Lecture notes: fitting a small helical binder to a VapC toxin

The surface to be covered here is a mostly helical face of a bacterial toxin. Greasy side chains, several of them aromatic, form its middle, and charged residues, both acidic and basic, sit around them. A binder for such a surface needs nonpolar side chains for the middle and well-placed charges for the rim. The target is a VapC family toxin from a type II toxin-antitoxin system, a family generally known for cutting RNA.

Everything below, structures and binding outcomes alike, is computed; no laboratory measurement stands behind it. Whether any of these designs really binds is unknown.

Target sequence: MMLFDTCALLWVTLDPDSLTEEERNIALSDFEAGEAAVSSISFWEVGAKIKKNRIDIGMPLEEYIHKIHLFGGFEIIPVDEMIWMENIRLNWDHRDPADRTIVATAGLRGIPILTKDMTIRAYYPNQGWL

Starting binder, a minibinder of 82 residues: SSAKRQLIFVKLRYVMFGDDDDDDSSDEESTEWKKRMIKRYISKLDGPVSDELLDALDSMSSKQAVEALDEMIEEAEEEEDQ

On the target, the site includes V12, T13, L14, P16, D17, L28, F31, E32, Y64, K67, L70 and F71. The binder meets it mainly with helix 1. In the starting model, binder I8 lies against F31, E32 and F71, F9 against P16 and L28, L12 against V12, T13 and F71, M16 against T13, Y64 and K67, and F17 against L14. Around this greasy row, binder R5 forms a salt bridge with E32, while R40 and K44 on helix 2 do the same with D17. One blemish is binder E80, which sits near E32 with the same negative charge.

Each step below alters the incumbent, meaning the best design so far, and is compared with it.

The first step takes two mutations on helix 1, I8L + L12M. Were the binder to take on both, the predicted result would be no real change in binding, so the incumbent stays. L8 still touches F31 and E32 but gives up F71, while M12 keeps V12, T13 and F71 and adds F31. A likely reason is that both swaps exchange one greasy side chain for another of similar size.

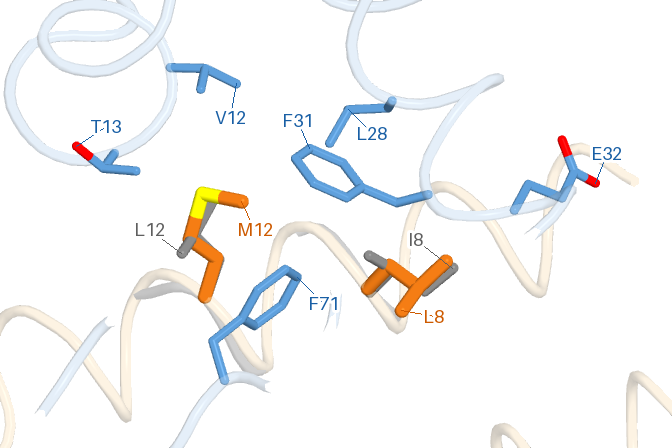
Close-up of I8L and L12M, with the old side chains gray, the new ones orange and the target's V12, T13, L28, F31, E32 and F71 blue. Only one of the repeated predictions is pictured each time, with dashes for its possible hydrogen bonds; the discussion ignores those that don't recur across predictions.

The next step is D20Q, in the acidic loop after helix 1. It leaves the binder a stronger binder, by prediction, and becomes part of the incumbent. D20 holds no lasting contact with the target; Q20 only grazes E63 and K67. On helix 2, Y41 gains a hydrogen bond to D17 while K44 loses its salt bridge there. Perhaps removing a negative charge near the target's E63 helps, but contacts this light don't fully account for the gain.

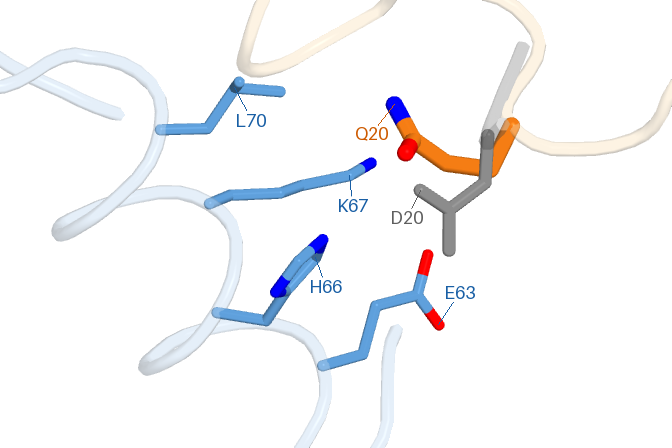
Close-up of D20Q, with the target's E63, H66, K67 and L70 drawn.

Now M37I, on helix 2. As a result of M37I, predicted affinity toward the target is neither gained nor lost, and the incumbent stays. M37 has no firm contact, and I37 does little more than brush P16. One nonpolar side chain replaces another at the edge of the interface, so a flat result is unsurprising.

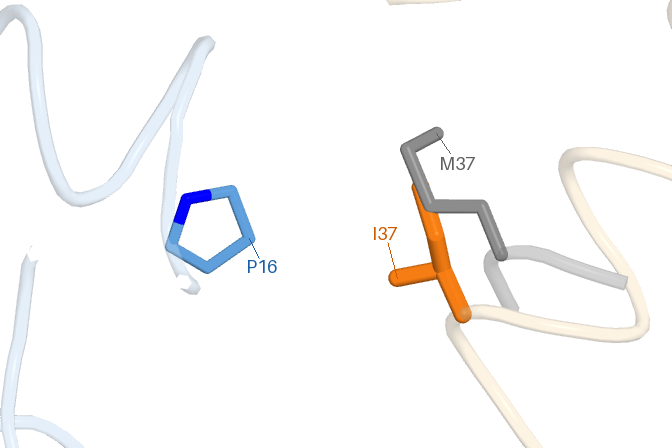
Close-up of M37I, with the target's P16 drawn.

R13M returns to helix 1. Were the binder to take on R13M, the predicted result would be an improvement in binding, and the mutation is carried forward. R13 hydrogen-bonds to the backbone of V12 and T13 and rests on P16; M13 keeps only the contact with P16. The likely reason is that an uncharged, greasy side chain suits this nonpolar neighbor better, even at the cost of hydrogen bonds. Helix 2 resettles too: Y41 loses its hydrogen bond to D17, K44 gains a backbone hydrogen bond to R24, and D46 comes up against E21, an acid beside an acid.

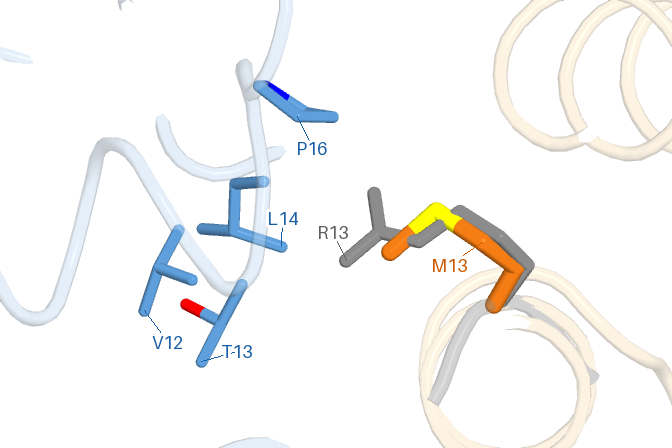
Close-up of R13M, with the target's V12, T13, L14 and P16 drawn.

The following step is F9Q, also on helix 1. It leaves the binder a weaker binder in the predictions, so the incumbent stays. F9 lies against P16 and L28, whereas Q9 reaches only L28. Glutamine is polar and lacks the aromatic ring, which probably makes it a poor partner for two nonpolar residues. L12 also loses its contact with V12, and the newer contacts of K44 with R24 and D46 with E21 disappear.

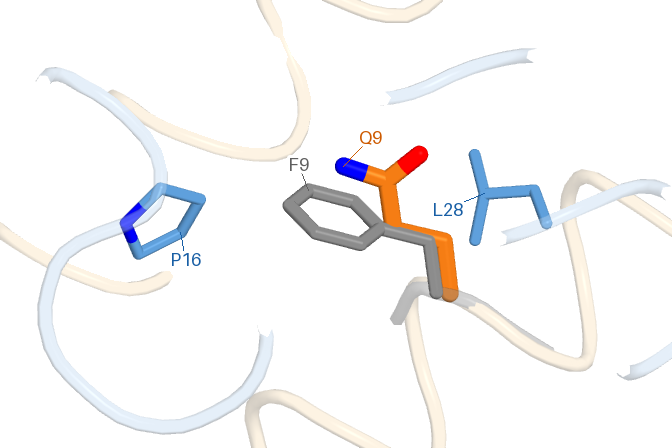
Close-up of F9Q, with the target's P16 and L28 drawn.

K34R sits on helix 2. As a result of K34R, predicted affinity is neither gained nor lost, and the incumbent is unchanged. Neither K34 nor R34 holds any contact with the target, and the positive charge is the same, so there is little for the mutation to alter.

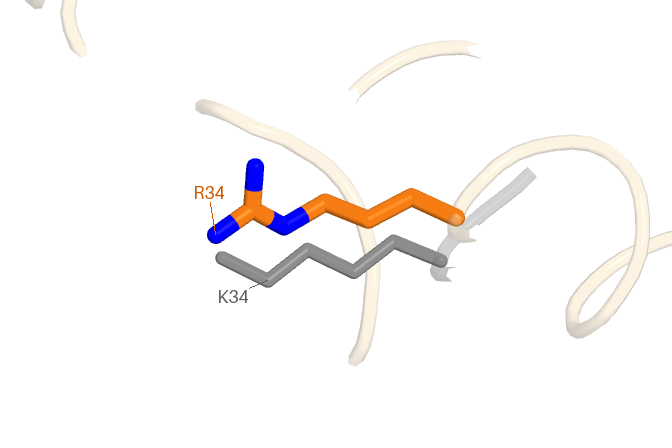
Close-up of K34R, with no target residue close enough to be drawn.

Next come G18I, in the loop after helix 1, and K44V, on helix 2. Were the binder to take on G18I + K44V, the predicted result would be a loss of binding; the incumbent stays. Position 18 merely grazes K67 before and after. In the incumbent's model, K44 has a salt bridge with D17 and a backbone hydrogen bond to R24; V44 has neither and lies against R24 instead. An uncharged side chain cannot pair with D17, which may explain the loss, though the two mutations are not separated here.

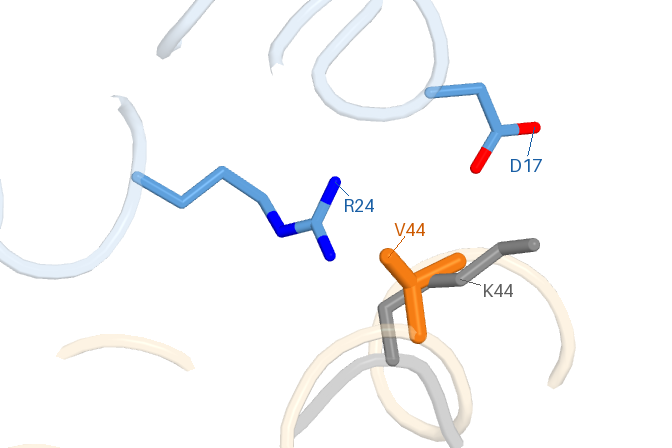
Close-up of K44V, with the target's D17 and R24 drawn.

I8V goes back to the greasy row of helix 1. It leaves the binder a weaker binder, by prediction, and the incumbent stays. I8 touches F31, E32 and F71; V8 keeps the two phenylalanines but loses E32. Nearby, R5 loses its salt bridge with E32. Valine is smaller than isoleucine, and the missing bulk is the probable cause. Leucine, which matches isoleucine in size, keeps the E32 contact in the paired mutation seen earlier.

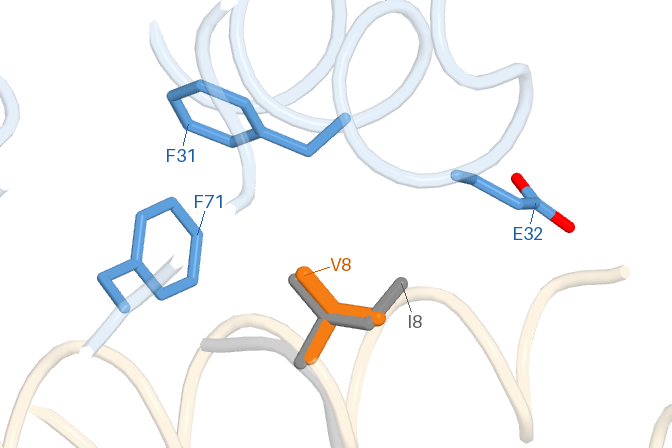
Close-up of I8V, with the target's F31, E32 and F71 drawn.

The next pair is K4L + K11R, both on helix 1. As a result, predicted affinity is neither gained nor lost, and the incumbent stays. K4 hydrogen-bonds to the backbone of E32 and lies against it; L4 keeps only the second contact. R11 still hydrogen-bonds to the backbone of F71, as K11 does, and adds that of L70, but no longer rests against the F71 side. The arginine keeps the lysine's charge, and any cost at position 4 may be offset at position 11; the pair cannot say.

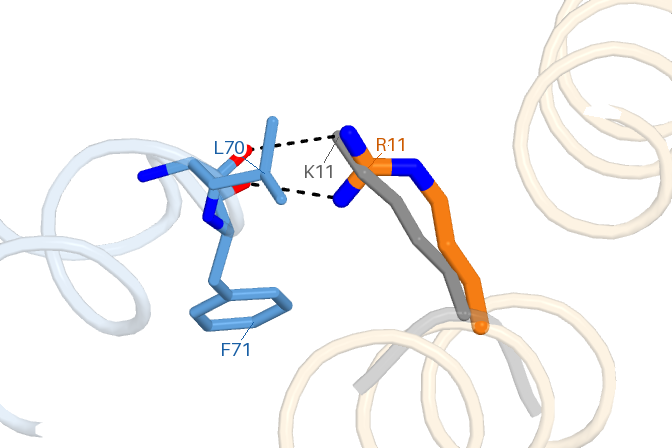
Close-up of K11R, with the target's L70 and F71 drawn.

W33K is on helix 2. Were the binder to take on W33K, the predicted result would be no change in binding, and the incumbent stays. Neither W33 nor K33 holds contact with the target. Even a drastic swap, from a large aromatic to a charged side chain, seems to matter little at a position that faces elsewhere.

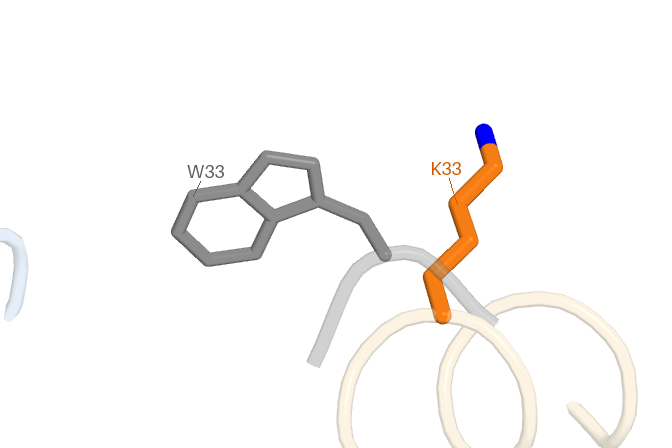
Close-up of W33K, with no target residue close enough to be drawn.

Then come K44R, on helix 2, and L45M, in the loop just beyond. K44R + L45M leaves the binder an equally good binder in the predictions, so the incumbent is kept. R44 retains the salt bridge with D17, though the backbone hydrogen bond to R24 goes. Position 45 skims L28 in both versions. The result fits the idea that a positive charge is what counts opposite D17.

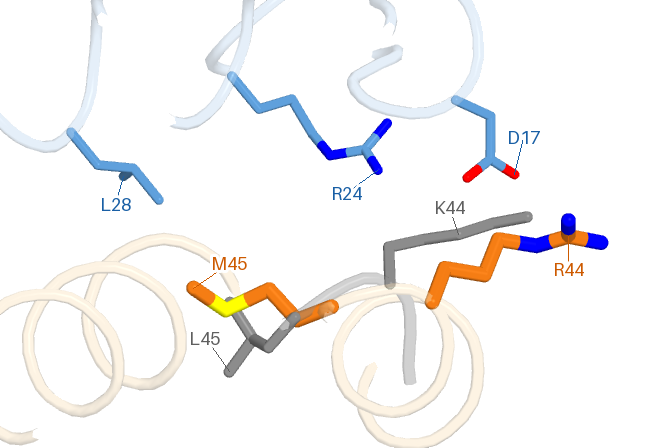
Close-up of K44R and L45M, with the target's D17, R24 and L28 drawn.

F17I is at the end of helix 1. As a result of F17I, predicted affinity toward the target is lost, and the incumbent stays. F17 rests on L14; I17 has no lasting contact at all. Isoleucine is greasy too, but smaller and without a ring, so it probably fails to fill the same space. On helix 2, K44 and D46 also lose their contacts with R24 and E21.

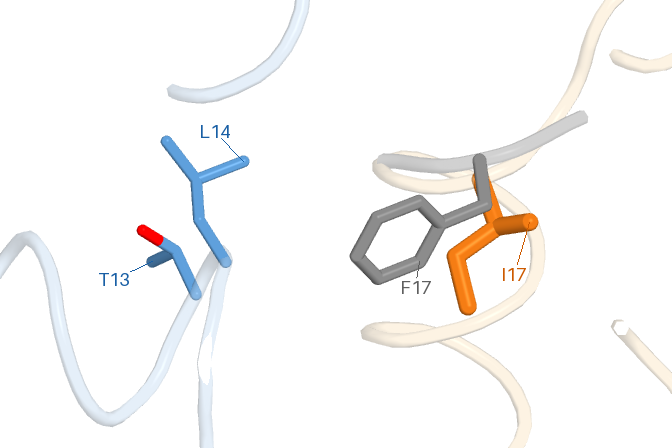
Close-up of F17I, with the target's T13 and L14 drawn.

The next step pairs I8S, on helix 1, with K44F, on helix 2. Were the binder to take on I8S + K44F, the predicted result would be a large loss of binding; the incumbent stays. S8 only skims F31 and F71 and loses E32. F44 gives up the salt bridge with D17 and lies against E21 and N25, while F9 loses P16. Serine is small and polar where the target is greasy, and phenylalanine has no charge to offer D17. Both probably hurt, but their shares cannot be told apart.

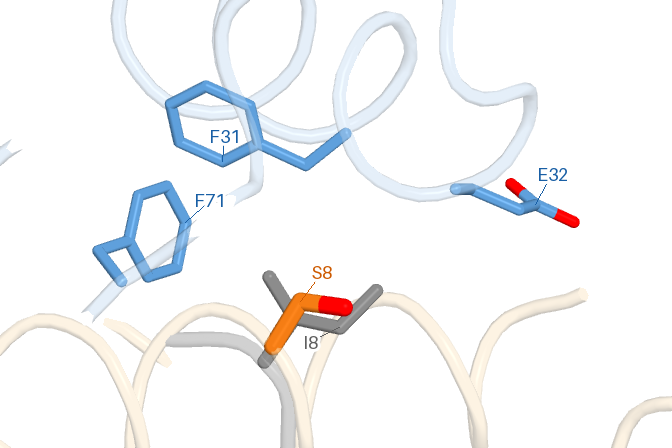
Close-up of I8S, with the target's F31, E32 and F71 drawn.

L12M + M16F puts two mutations on helix 1. It leaves the binder an equally good binder, by prediction, and the incumbent stays. M12 adds F31 to the contacts of L12. F16 keeps the contacts of M16, including its backbone hydrogen bond to K67, and adds L14, I68 and F71. More contact brings no predicted gain, and the contacts don't say why.

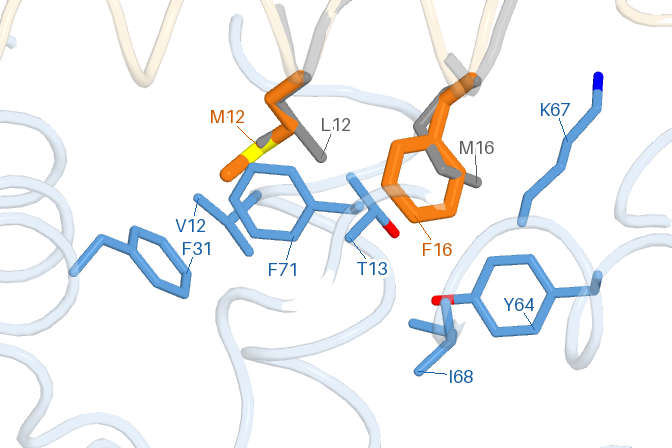
Close-up of L12M and M16F, with the target's V12, T13, F31, Y64, K67, I68 and F71 drawn.

M37I now appears again, on helix 2, together with M72E on helix 4. As a result of M37I + M72E, predicted affinity toward the target is gained, and both mutations join the incumbent. None of the side chains involved, old or new, holds contact with the target. Elsewhere, M16 gains contact with L14, and D46 no longer lies against E21. M37I alone made no difference in an earlier incumbent, which hints at M72E or at the combination, but the contacts do not explain the gain.

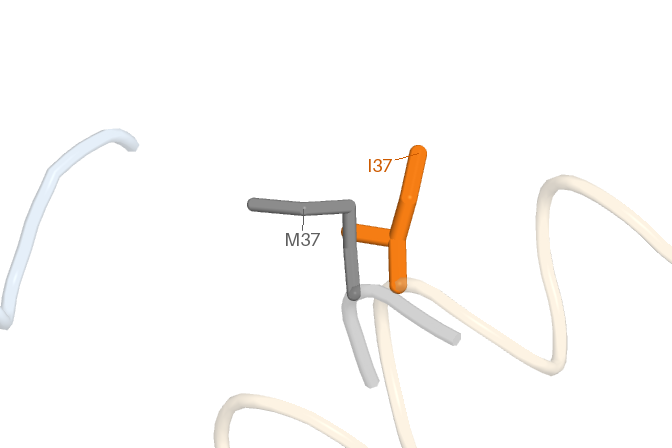
Close-up of M37I, with no target residue close enough to be drawn.

K34R is tried again on this newer incumbent. Were the binder to take on K34R, the predicted result would be no change in binding, and the incumbent stays. K34 has no lasting contact; R34 comes near K67, which carries the same positive charge. That is unhelpful in principle, but evidently too weak to shift the prediction.

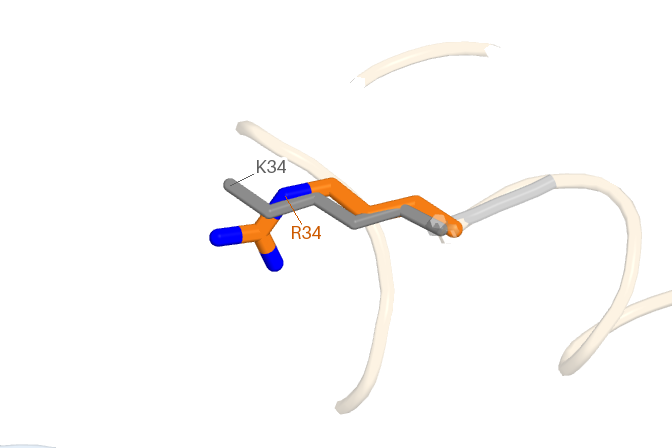
Close-up of K34R in the newer incumbent, with no target residue close enough to be drawn.

F9Q also returns, joined by S25M in the acidic loop. F9Q + S25M leaves the binder a weaker binder in the predictions, and the incumbent stays. Q9 again keeps L28 and loses P16, while position 25 touches nothing before or after. The polar glutamine is the likelier culprit, since F9Q was also predicted to weaken binding by itself.

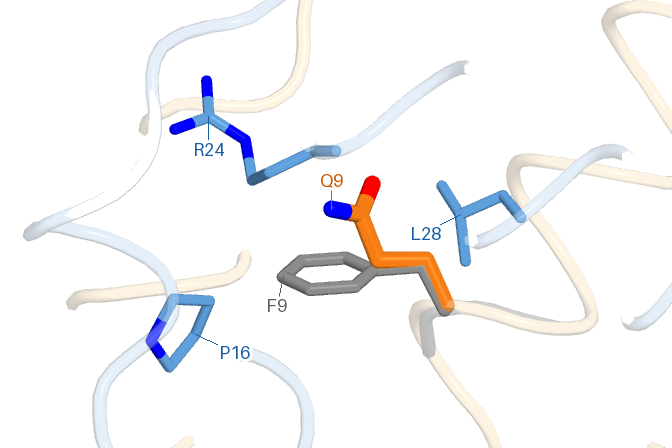
Close-up of F9Q, with the target's P16, R24 and L28 drawn.

The best design is therefore the starting binder with D20Q + R13M + M37I + M72E, predicted to bind far better than the start. In its model Q20 lies against L70, M13 against P16, and the salt bridges from R5 to E32 and from R40 and K44 to D17 are all in place. The blemish of E80 near E32 remains.

Final binder: SSAKRQLIFVKLMYVMFGDQDDDDSSDEESTEWKKRIIKRYISKLDGPVSDELLDALDSMSSKQAVEALDEEIEEAEEEEDQ

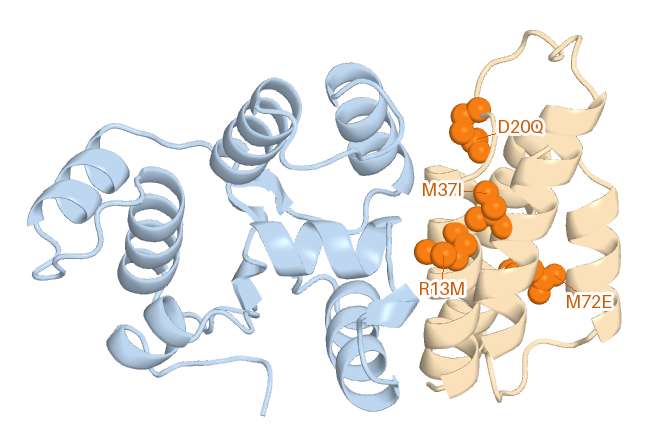
The whole final complex, with the target pale blue, the binder pale orange and the side chains that differ from the start shown as orange spheres.

What does this target want from a binder? The predictions favor a greasy helix laid across its nonpolar middle. Position 8 wants a nonpolar side chain as large as isoleucine: valine is predicted to weaken binding, leucine is tolerated alongside L12M, and serine belongs to the worst pair. Positions 9 and 17 favor phenylalanine, against P16 and L28 and against L14. Position 13 favors methionine over arginine beside P16. Positions 12 and 16 seem more forgiving, though only greasy replacements were tried there, and only in pairs.

At the rim, the predictions favor a positive charge at position 44 facing the target's D17. Arginine holds its place there, while valine and phenylalanine appear only in losing pairs, so this lesson is probable rather than isolated. R5 and R40 make similar salt bridges in the models but were never mutated. In the loop, position 20 does better with neutral glutamine than with aspartate.

What to avoid, then, is shrinking the greasy row, putting polar side chains into it, or removing the charge that faces D17. Positions 33 and 34, away from the interface, can change with little predicted effect. The gain from M37I + M72E is a reminder that a mutation can matter in the predictions without touching the target, and that the contacts do not always show why.